The target is a DUF2147 domain-containing protein.

Target sequence: MVAVTALALGLAAGAGAARASEDATGTWRMSNGKVTVRVAHCGQGLCGRVVALKKPHDGKGRPRLDKENPNPALRSRPVIGLTILSNMKASGKGTWSGTIYNPDDGNTYSSSMQLLGPSTMKVNGCVAGVLCKSLKFIRVD

Starting minibinder: GKKPGLLNNGGEMIEDMVQITKGQLRELAKEDPALAIETAKQIIAMLQAKRDANPNEKKYRRVMQDPINAIKAALKELEEEYARQQQ

Computed backbone of the complex, before any changes:
């Protein structure tokens, strides 16, 4: 009886909706509107790639570039298209741990993602695991 | 000045982290000043270990020194306040 009910849910809703509410995959916009990230499976975990910016160009009309990257060969990359959340592996119920890259300072921080609800996710960035800032993301798909 | 930030409204992300952490230490000190002091010392030690794990990255080491110095200043303030309370 329970197995039949689970199959019905899997056919009607589970292909996308149930997986999305238990999985951090999907399209997420930071609450201040500045960045939109696509979270998807990659390797053994999740990755997040920048898909939109509130201000996609600089003051000269040129695409925003990864200019602060510590590797000079990477500085000409557009920020749109960059993977900024990497190796986000499940670390508990509704939580993942990995790294976040900030193109504005070229630094990579330890990071966690936590689902707070079906359309709300908290993403932390930390230095040494002890200096942290939380970023709030809202699902947009 | 503040830069347009991918992950921040303005300012630098590490500076925001430092200010948040200093506020957390001050709130802890209201309840348990000795624990706040010990926590600040642990934070400093972990930041120093992270800085020192990257010996060949001069920009990274300089960037890490500013938050270390800021938390050391916060520690000094916590210690001075605690000492005044013990008098």
């Amino acid at each position: 009886m329970v197995a039949v009910t689970a199959l019905a849910l899997g056919l009607a809703a589970g292909a996308g909706a149930a997986r999305a509410s238990e999985d951090a995959t999907g399209t997420w916009r930071m609450s201040n509107g500045k960045v939109t990230v696509r979270v998807a499976h990659c390797g053994q975990g999740l990755c997040g790639r920048v898909v939109a910016l509130k201000k996609p160009h600089d003051g000269k009309g040129r695409p925003r570039l990864d200019k602060e990257n510590p590797n000079p060969a990477l500085r000409s990359r557009p920020v749109i298209g960059l993977t900024i959340l990497s190796n986000m592996k499940a670390s508990g119920k509704g939580t993942w741990s990995g790294t976040i890259y900030n193109p504005d300072d070229g630094n990579t921080y330890s990071s966690s993602m936590q689902l707070l609800g079906p359309s709300t996710m908290k993403v932390n960035g930390c230095v040494a695991g002890v200096l942290c800032k939380s970023l709030k993301f809202i699902r947009v798909d | 000045g503040k830069k347009p930030g991918l992950l921040n409204n303005g300012g630098e992300m590490i500076e925001d982290m430092v200010q948040i952490t200093k506020g957390q230490l001050r709130e802890l000190a209201k309840e348990d000043p000795a624990l706040a002091i010990e926590t600040a010392k642990q934070i400093i030690a972990m930041l120093q270990a992270k800085r020192d794990a990257n010996p060949n990255e001069k920009k990274y080491r300089r960037v890490m020194q500013d938050p270390i110095n800021a938390i050391k200043a916060a520690l000094k303030e916590l210690e001075e306040e605690y000492a005044r309370q013990q008098q």

All structures and binding effects described here were computed, and none were measured.

## Round 1: I14H + I20M

Both replacements fell in the binder's first helix, where I14 rested against target Y109 and V127, and I20 against target K133. With I14H + I20M in place, predicted affinity fell steeply, so the starting design remained the running best. The variant could not be placed reliably on the target. A polar histidine may suit that hydrophobic patch poorly, but its effect was not separated from that of I20M.

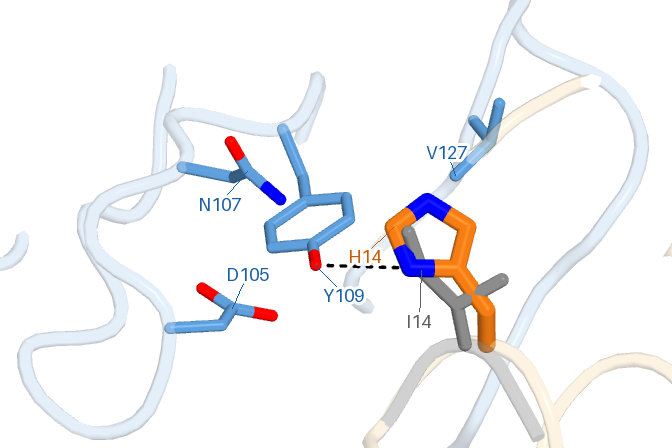
I14H beside target Y109 and V127, with the old side chain in gray, the new one in orange and target residues in blue. Only one of the repeated predictions is pictured each time, with dashes for its possible hydrogen bonds; some don't hold up in repeat predictions, and the text doesn't count them.

## Round 2: I14Q

This time the isoleucine touching target Y109 and V127 was replaced alone. Relative to the running best, I14Q weakened the predicted association and was dropped. Glutamine still reached V127 but lost Y109, which suggests that a nonpolar side chain makes a better partner for the tyrosine ring.

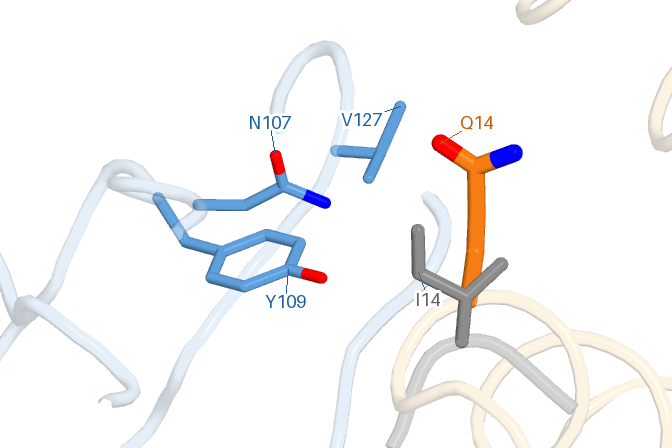
I14Q with target N107, Y109 and V127.

## Round 3: E12S + V63Q

Binder E12, in the loop before helix 1, had no lasting target contact, while V63 in helix 3 only grazed target N107. The pair gave a better predicted binder and became the running best.

S12 also stayed clear of the target, but Q63 formed a hydrogen bond to N107, and binder L7 gained a backbone hydrogen bond to target K133. Pairing glutamine's amide with asparagine's is a plausible source of the gain, though neither replacement was tested alone.

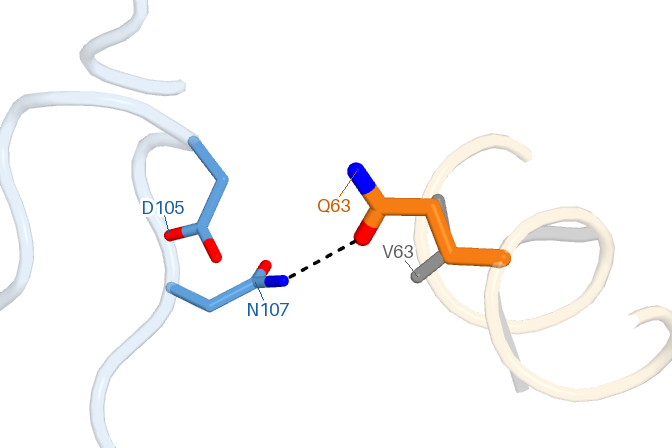
V63Q near target D105 and N107.

## Round 4: M17G

Binder M17, in helix 1, nestled among target Y109, G125, C126, V127, L131, C132 and K133. Where M17G was made, computed affinity dropped sharply, and methionine was kept. Glycine managed only faint contact with L131 and C132. Removing the side chain probably left this pocket empty, and glycine may also have loosened the helix.

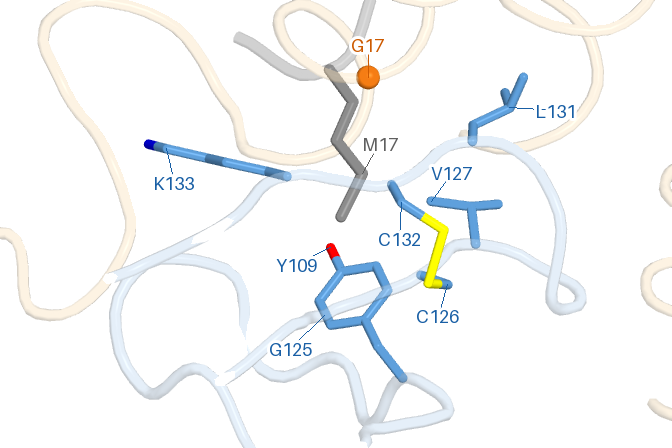
M17G among target Y109, C126, L131 and C132.

## Round 5: I14Y + T21W

In the running best, helix 1 residues I14 and T21 lay against target Y109 and L131, respectively. Making both aromatic greatly weakened the modelled association, and the pair was set aside.

The binder shifted: Y14 met target D105 and hydrogen-bonded to its backbone, while W21 moved onto target Y109 and V127. Binder M13 lost its hold on target N102 and Y109. The larger rings may not have fitted the original arrangement, so their new contacts came at the expense of existing ones.

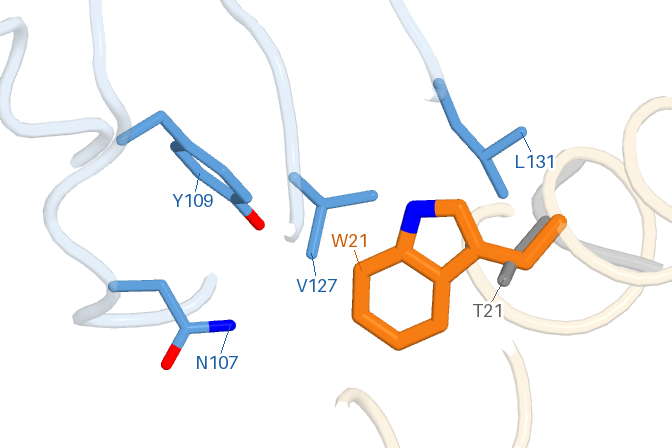
T21W with target Y109, V127 and L131, the old binder overlaid on the new pose.

## Round 6: L6M

L6, in the binder's N-terminal loop, touched target L53, R64, P103 and D104 and made a backbone hydrogen bond to D104. L6M brought essentially no change in predicted binding, so leucine stayed. Methionine kept that bond and settled against target V35, L53 and P103. The site seems to accept either of these similarly sized hydrophobic residues.

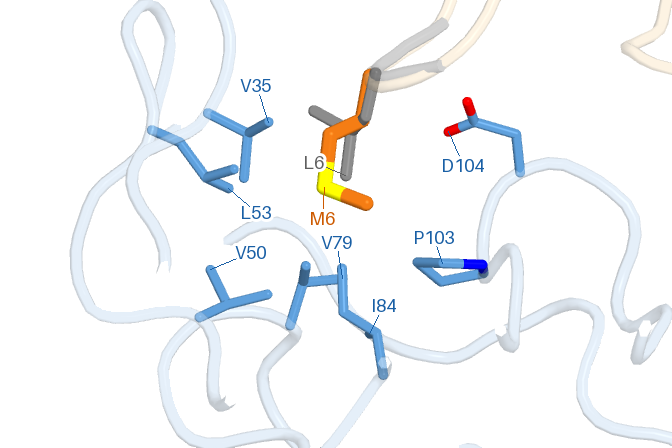
L6M beside target V35, L53, P103 and D104.

## Round 7: M17D + I43W

Binder M17 filled the pocket between target Y109 and C132, and I43 in helix 2 leaned on target V130. With both replaced, predicted affinity plunged, and neither change was kept. No dependable pose emerged. Burying aspartate's charge in a largely nonpolar pocket would probably be costly, although tryptophan's bulk could also have contributed.

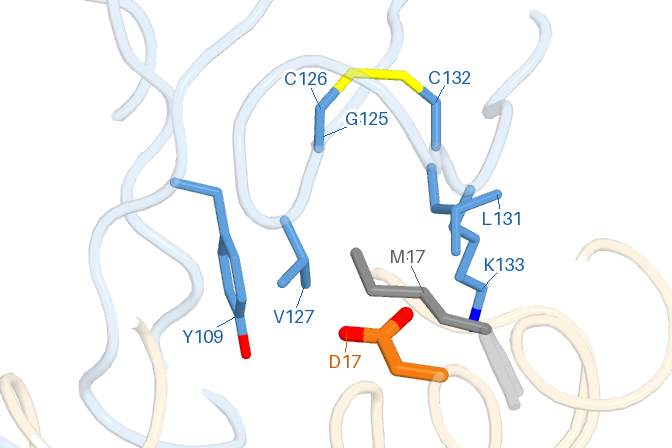
M17D with target Y109, C126, C132 and K133.

## Round 8: M17L

Here binder M17, enclosed by target Y109, C126, C132 and their neighbors, gave way to a hydrophobic residue of similar size. Relative to the running best, M17L severely weakened the predicted association and was discarded.

The modelling again settled on no convincing pose. Because this replacement came alone, it suggests that hydrophobicity is not enough. Methionine's slender, flexible chain may reach where leucine's forked end cannot.

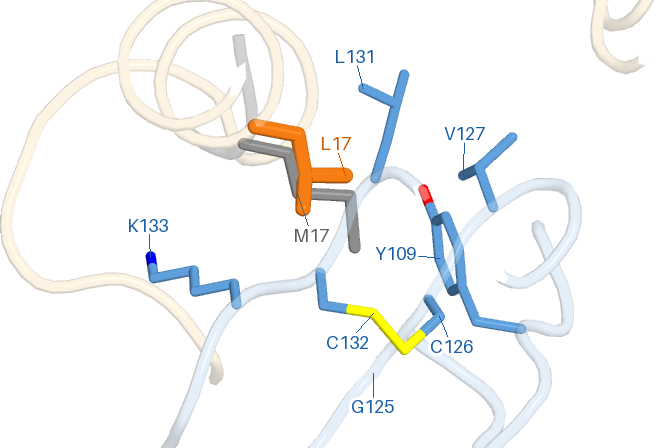
M17L among target Y109, G125, C126 and C132.

## Round 9: M46A

Binder M46 sat in helix 2, against target V130. M46A made a better predicted binder and joined E12S + V63Q in the running best. Alanine still touched V130, so the contacts do not explain the improvement. Perhaps the helix passes close enough to the target that a methyl group is all it needs.

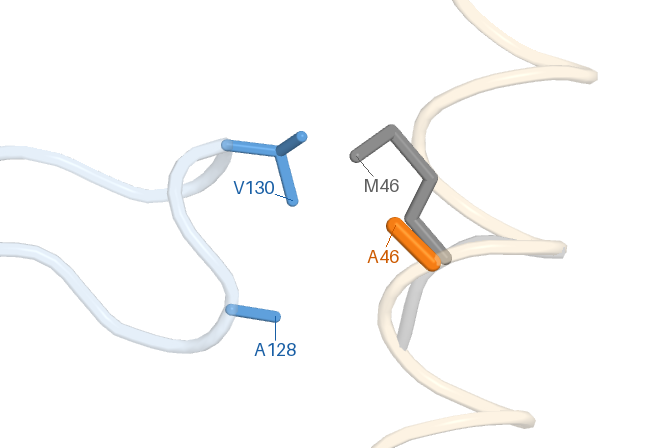
M46A next to target A128 and V130.

## Round 10: M17V + L47R

Binder M17 occupied its pocket beside target Y109, while L47 in helix 2 covered target V130 and L131. Where M17V + L47R was made, expected affinity fell a long way, leaving the running best unchanged.

The binder adopted a different pose, with V17 touching only Y109 and R47 forming a salt bridge to target D105. A shortened side chain in the pocket and a charge on a hydrophobic patch could each have disfavored the original placement.

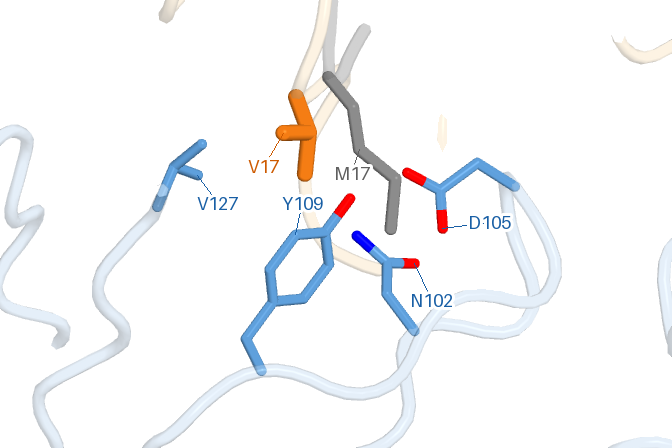
M17V with target N102, D105, Y109 and V127, the old binder overlaid on the new pose.

## Round 11: M13S + T21M

Along helix 1, binder M13 contacted target N102 and Y109, and T21 contacted target L131. Compared with the running best, the pair greatly weakened the computed association and was not retained.

S13 hydrogen-bonded to N102 and still touched Y109, and M21 stayed on L131. However, binder L7 lost its packing against target I100 and L135. A smaller residue at 13 may have given the neighboring loop less support, but T21M could share the responsibility.

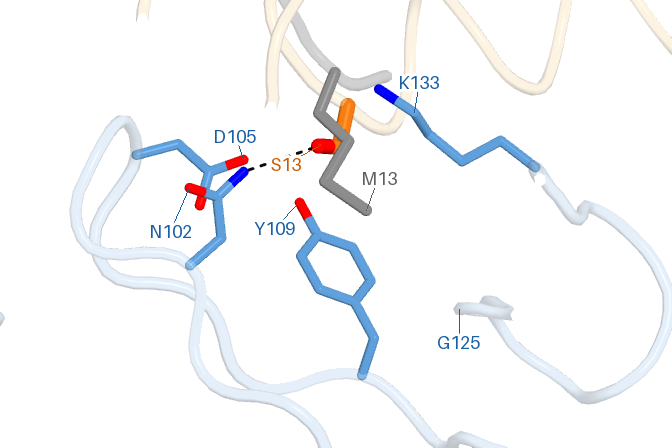
M13S near target N102, Y109 and K133.

## Round 12: D16E + A45R

Binder D16, in helix 1, lay against target K133 and formed a salt bridge with it, whereas A45 in helix 2 had no persistent target contact. The result was no appreciable change in predicted binding, and the running best stood. E16 preserved both interactions with K133, and R45 found no steady partner. Either acidic side chain appears able to reach the flexible lysine.

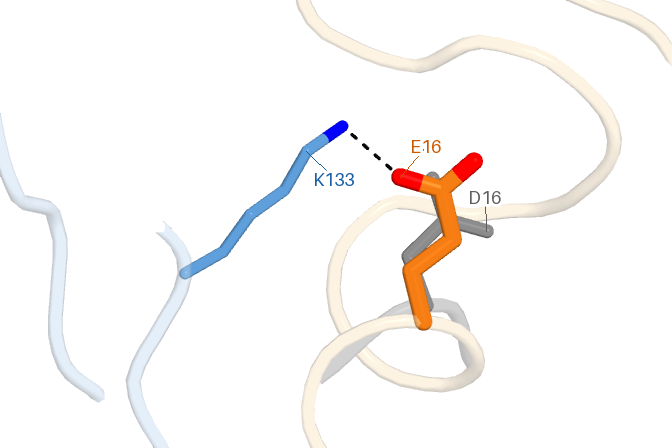
D16E beside target K133.

## Round 13: L6K + M17I

Binder L6 rested on target L53 and P103, with a backbone hydrogen bond to D104, and M17 sat in its usual pocket. With L6K + M17I, modelled affinity dropped heavily, so both original residues stayed.

K6 made no lasting contact with the target. I17 retained target L131, C132 and K133 but no longer reached Y109, G125, C126 or V127. That fits a pocket unsuited to branched side chains, although the lost contacts at position 6 may have mattered too.

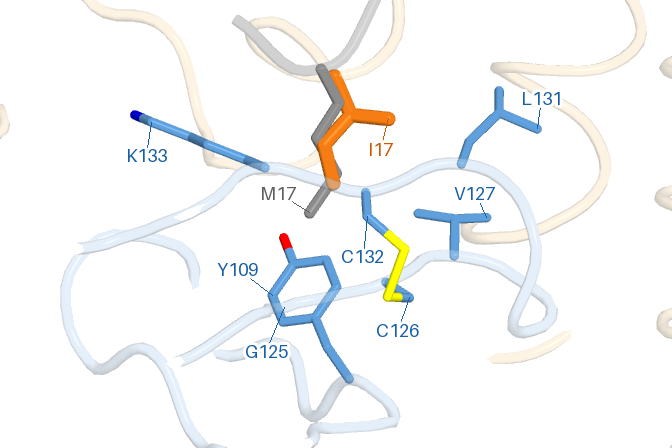
M17I with target Y109, L131, C132 and K133.

## Round 14: N9G + M13F

Binder loop residue N9 skimmed target N32, K34 and K133, while M13 pressed against target N102 and Y109. Relative to the running best, the pair left the predicted association about the same and was not adopted.

G9 remained at the fringe of the interface, and F13 contacted Y109 and K133. Alongside round 11, this hints that position 13 needs hydrophobic bulk more than one exact shape, though both rounds included a second replacement.

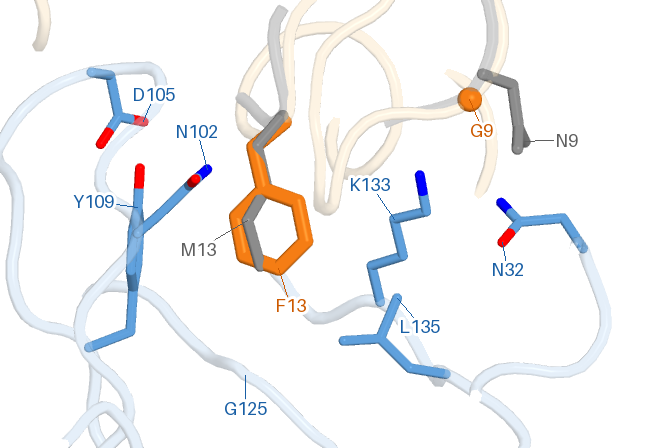
N9G + M13F near target N32, N102, Y109 and K133.

## Round 15: M64Y

From helix 3, binder M64 reached target V127. M64Y produced a worse predicted binder and was left behind. Tyrosine kept the V127 contact, but binder K59 lost a salt bridge to target E68, and binder L7 lost contact with target L135. The rigid ring may have nudged the binder enough to disturb these other sites.

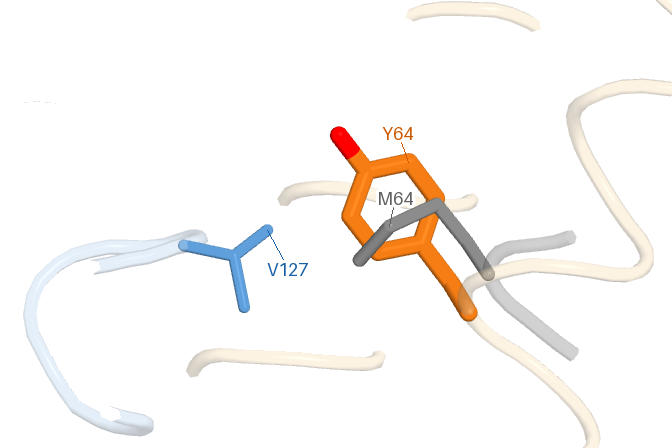
M64Y against target V127.

## Round 16: D16L

Binder D16 offered target K133 both packing and an opposite charge. Where D16L was made, predicted affinity declined, and aspartate was kept. Leucine still lay along the lysine, but the salt bridge was gone, as was binder L7's backbone hydrogen bond to K133. Since glutamate had been tolerated, the negative charge is probably what counts here.

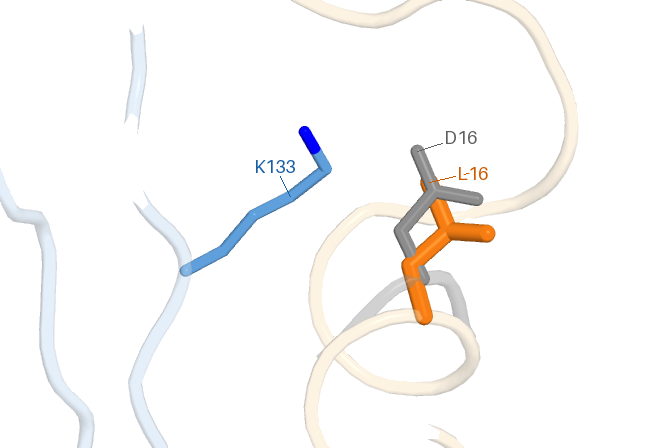
D16L next to target K133.

## Round 17: N9G + D16E

This round combined replacements at binder N9, which lightly brushed target N32, K34 and K133, and at D16, the charged partner of K133. Against the running best, the computed association was essentially unaltered, and neither was carried forward. E16 held the salt bridge and G9 stayed peripheral. Binder L7 and N8 gained backbone hydrogen bonds to target D104 while K59 lost its salt bridge to target E68, so the changes may have offset each other.

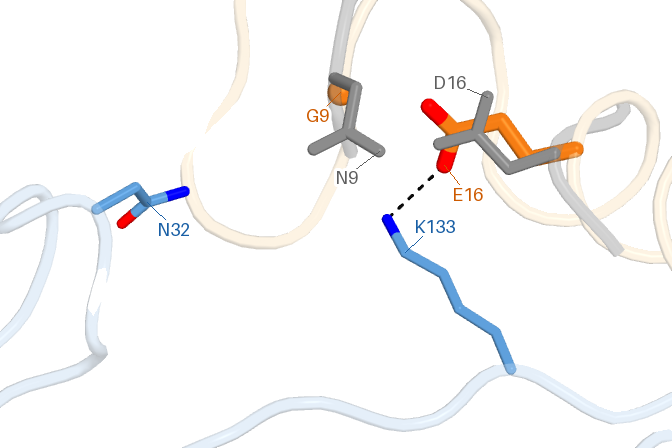
N9G + D16E with target N32 and K133.

## Round 18: V18F + M64V

Binder V18, in helix 1, only just reached target L131, and M64 rested on target V127. V18F + M64V yielded a much worse predicted binder and was rejected. With no reliable pose, the cause is uncertain. Phenylalanine may have crowded the region beside binder M17, or valine may have been too short to reach V127.

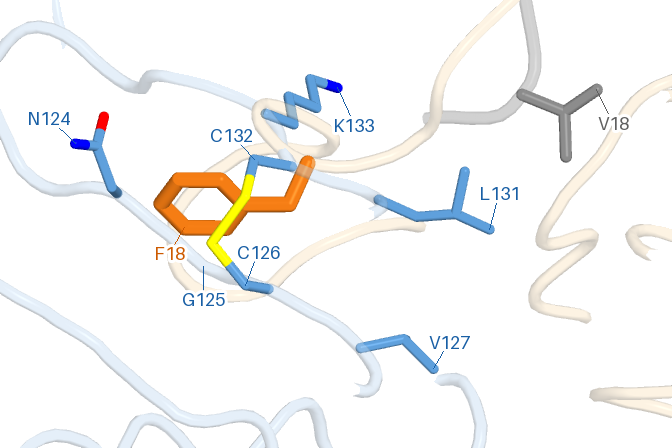
V18F near target C126, L131 and C132, the variant overlaid on the earlier design's pose.

## Round 19: K50E + P67A

Binder K50, in helix 2, touched target A128, and P67, in helix 3, made glancing contact with target L131. With K50E + P67A, predicted affinity climbed, and this variant became the running best.

E50 and A67 kept those same contacts. Elsewhere, binder N8 exchanged a backbone hydrogen bond to target K34 for a hydrogen bond to target N102, and binder M13 gained a backbone hydrogen bond to target D105. Removing a proline may have steadied helix 3, but its contribution cannot be separated from the charge reversal.

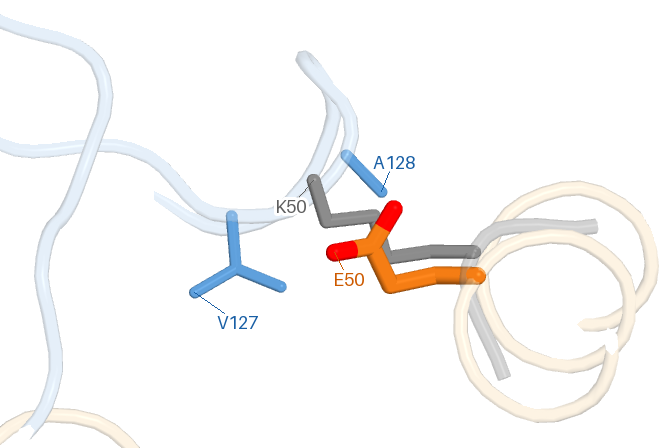
K50E beside target V127 and A128.

## The best design

The design from round 19 ranked best overall. It carried E12S + M46A + K50E + V63Q + P67A and was predicted to bind far better than the start, with a confidently modelled interface.

Final sequence: GKKPGLLNNGGSMIEDMVQITKGQLRELAKEDPALAIETAKQIIAALQAERDANPNEKKYRRQMQDAINAIKAALKELEEEYARQQQ

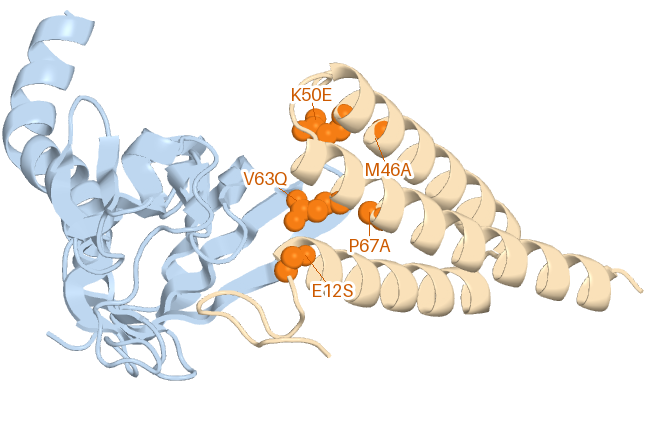
The whole final complex, with the target in pale blue, the binder in pale orange and side chains that differ from the start as orange spheres.

## What this target wants

Above all, the predictions favor methionine at binder position 17, in the pocket formed by target Y109, G125, C126, L131, C132 and K133. Glycine and leucine each caused a large predicted loss alone, and aspartate, valine and isoleucine all appeared in pairs that fared similarly.

Around that anchor, they favor nonpolar side chains. Isoleucine at 14 and methionine at 13, or possibly phenylalanine there, cover target Y109. Binder I43 and L47 meet the patch at target V130 and L131, where alanine was preferred to methionine at 46. Methionine at 64 suited target V127 better than tyrosine did. In the binder's loop, leucine or methionine at 6 lies on target L53, while L7 packs against target I100 and L135, and both positions add backbone hydrogen bonds.

The favored polar contacts are an acidic residue at 16 for target K133 and, less certainly, glutamine at 63 for target N107. The evidence for E12S + V63Q and for K50E + P67A supports them only as pairs.

The predictions argue against replacing M17, putting a polar residue at 14 or removing the charge at 16. Paired replacements also suggest caution with large rings at 14, 18, 21 and 43, a small polar residue at 13, and positive charges at 6 and 47.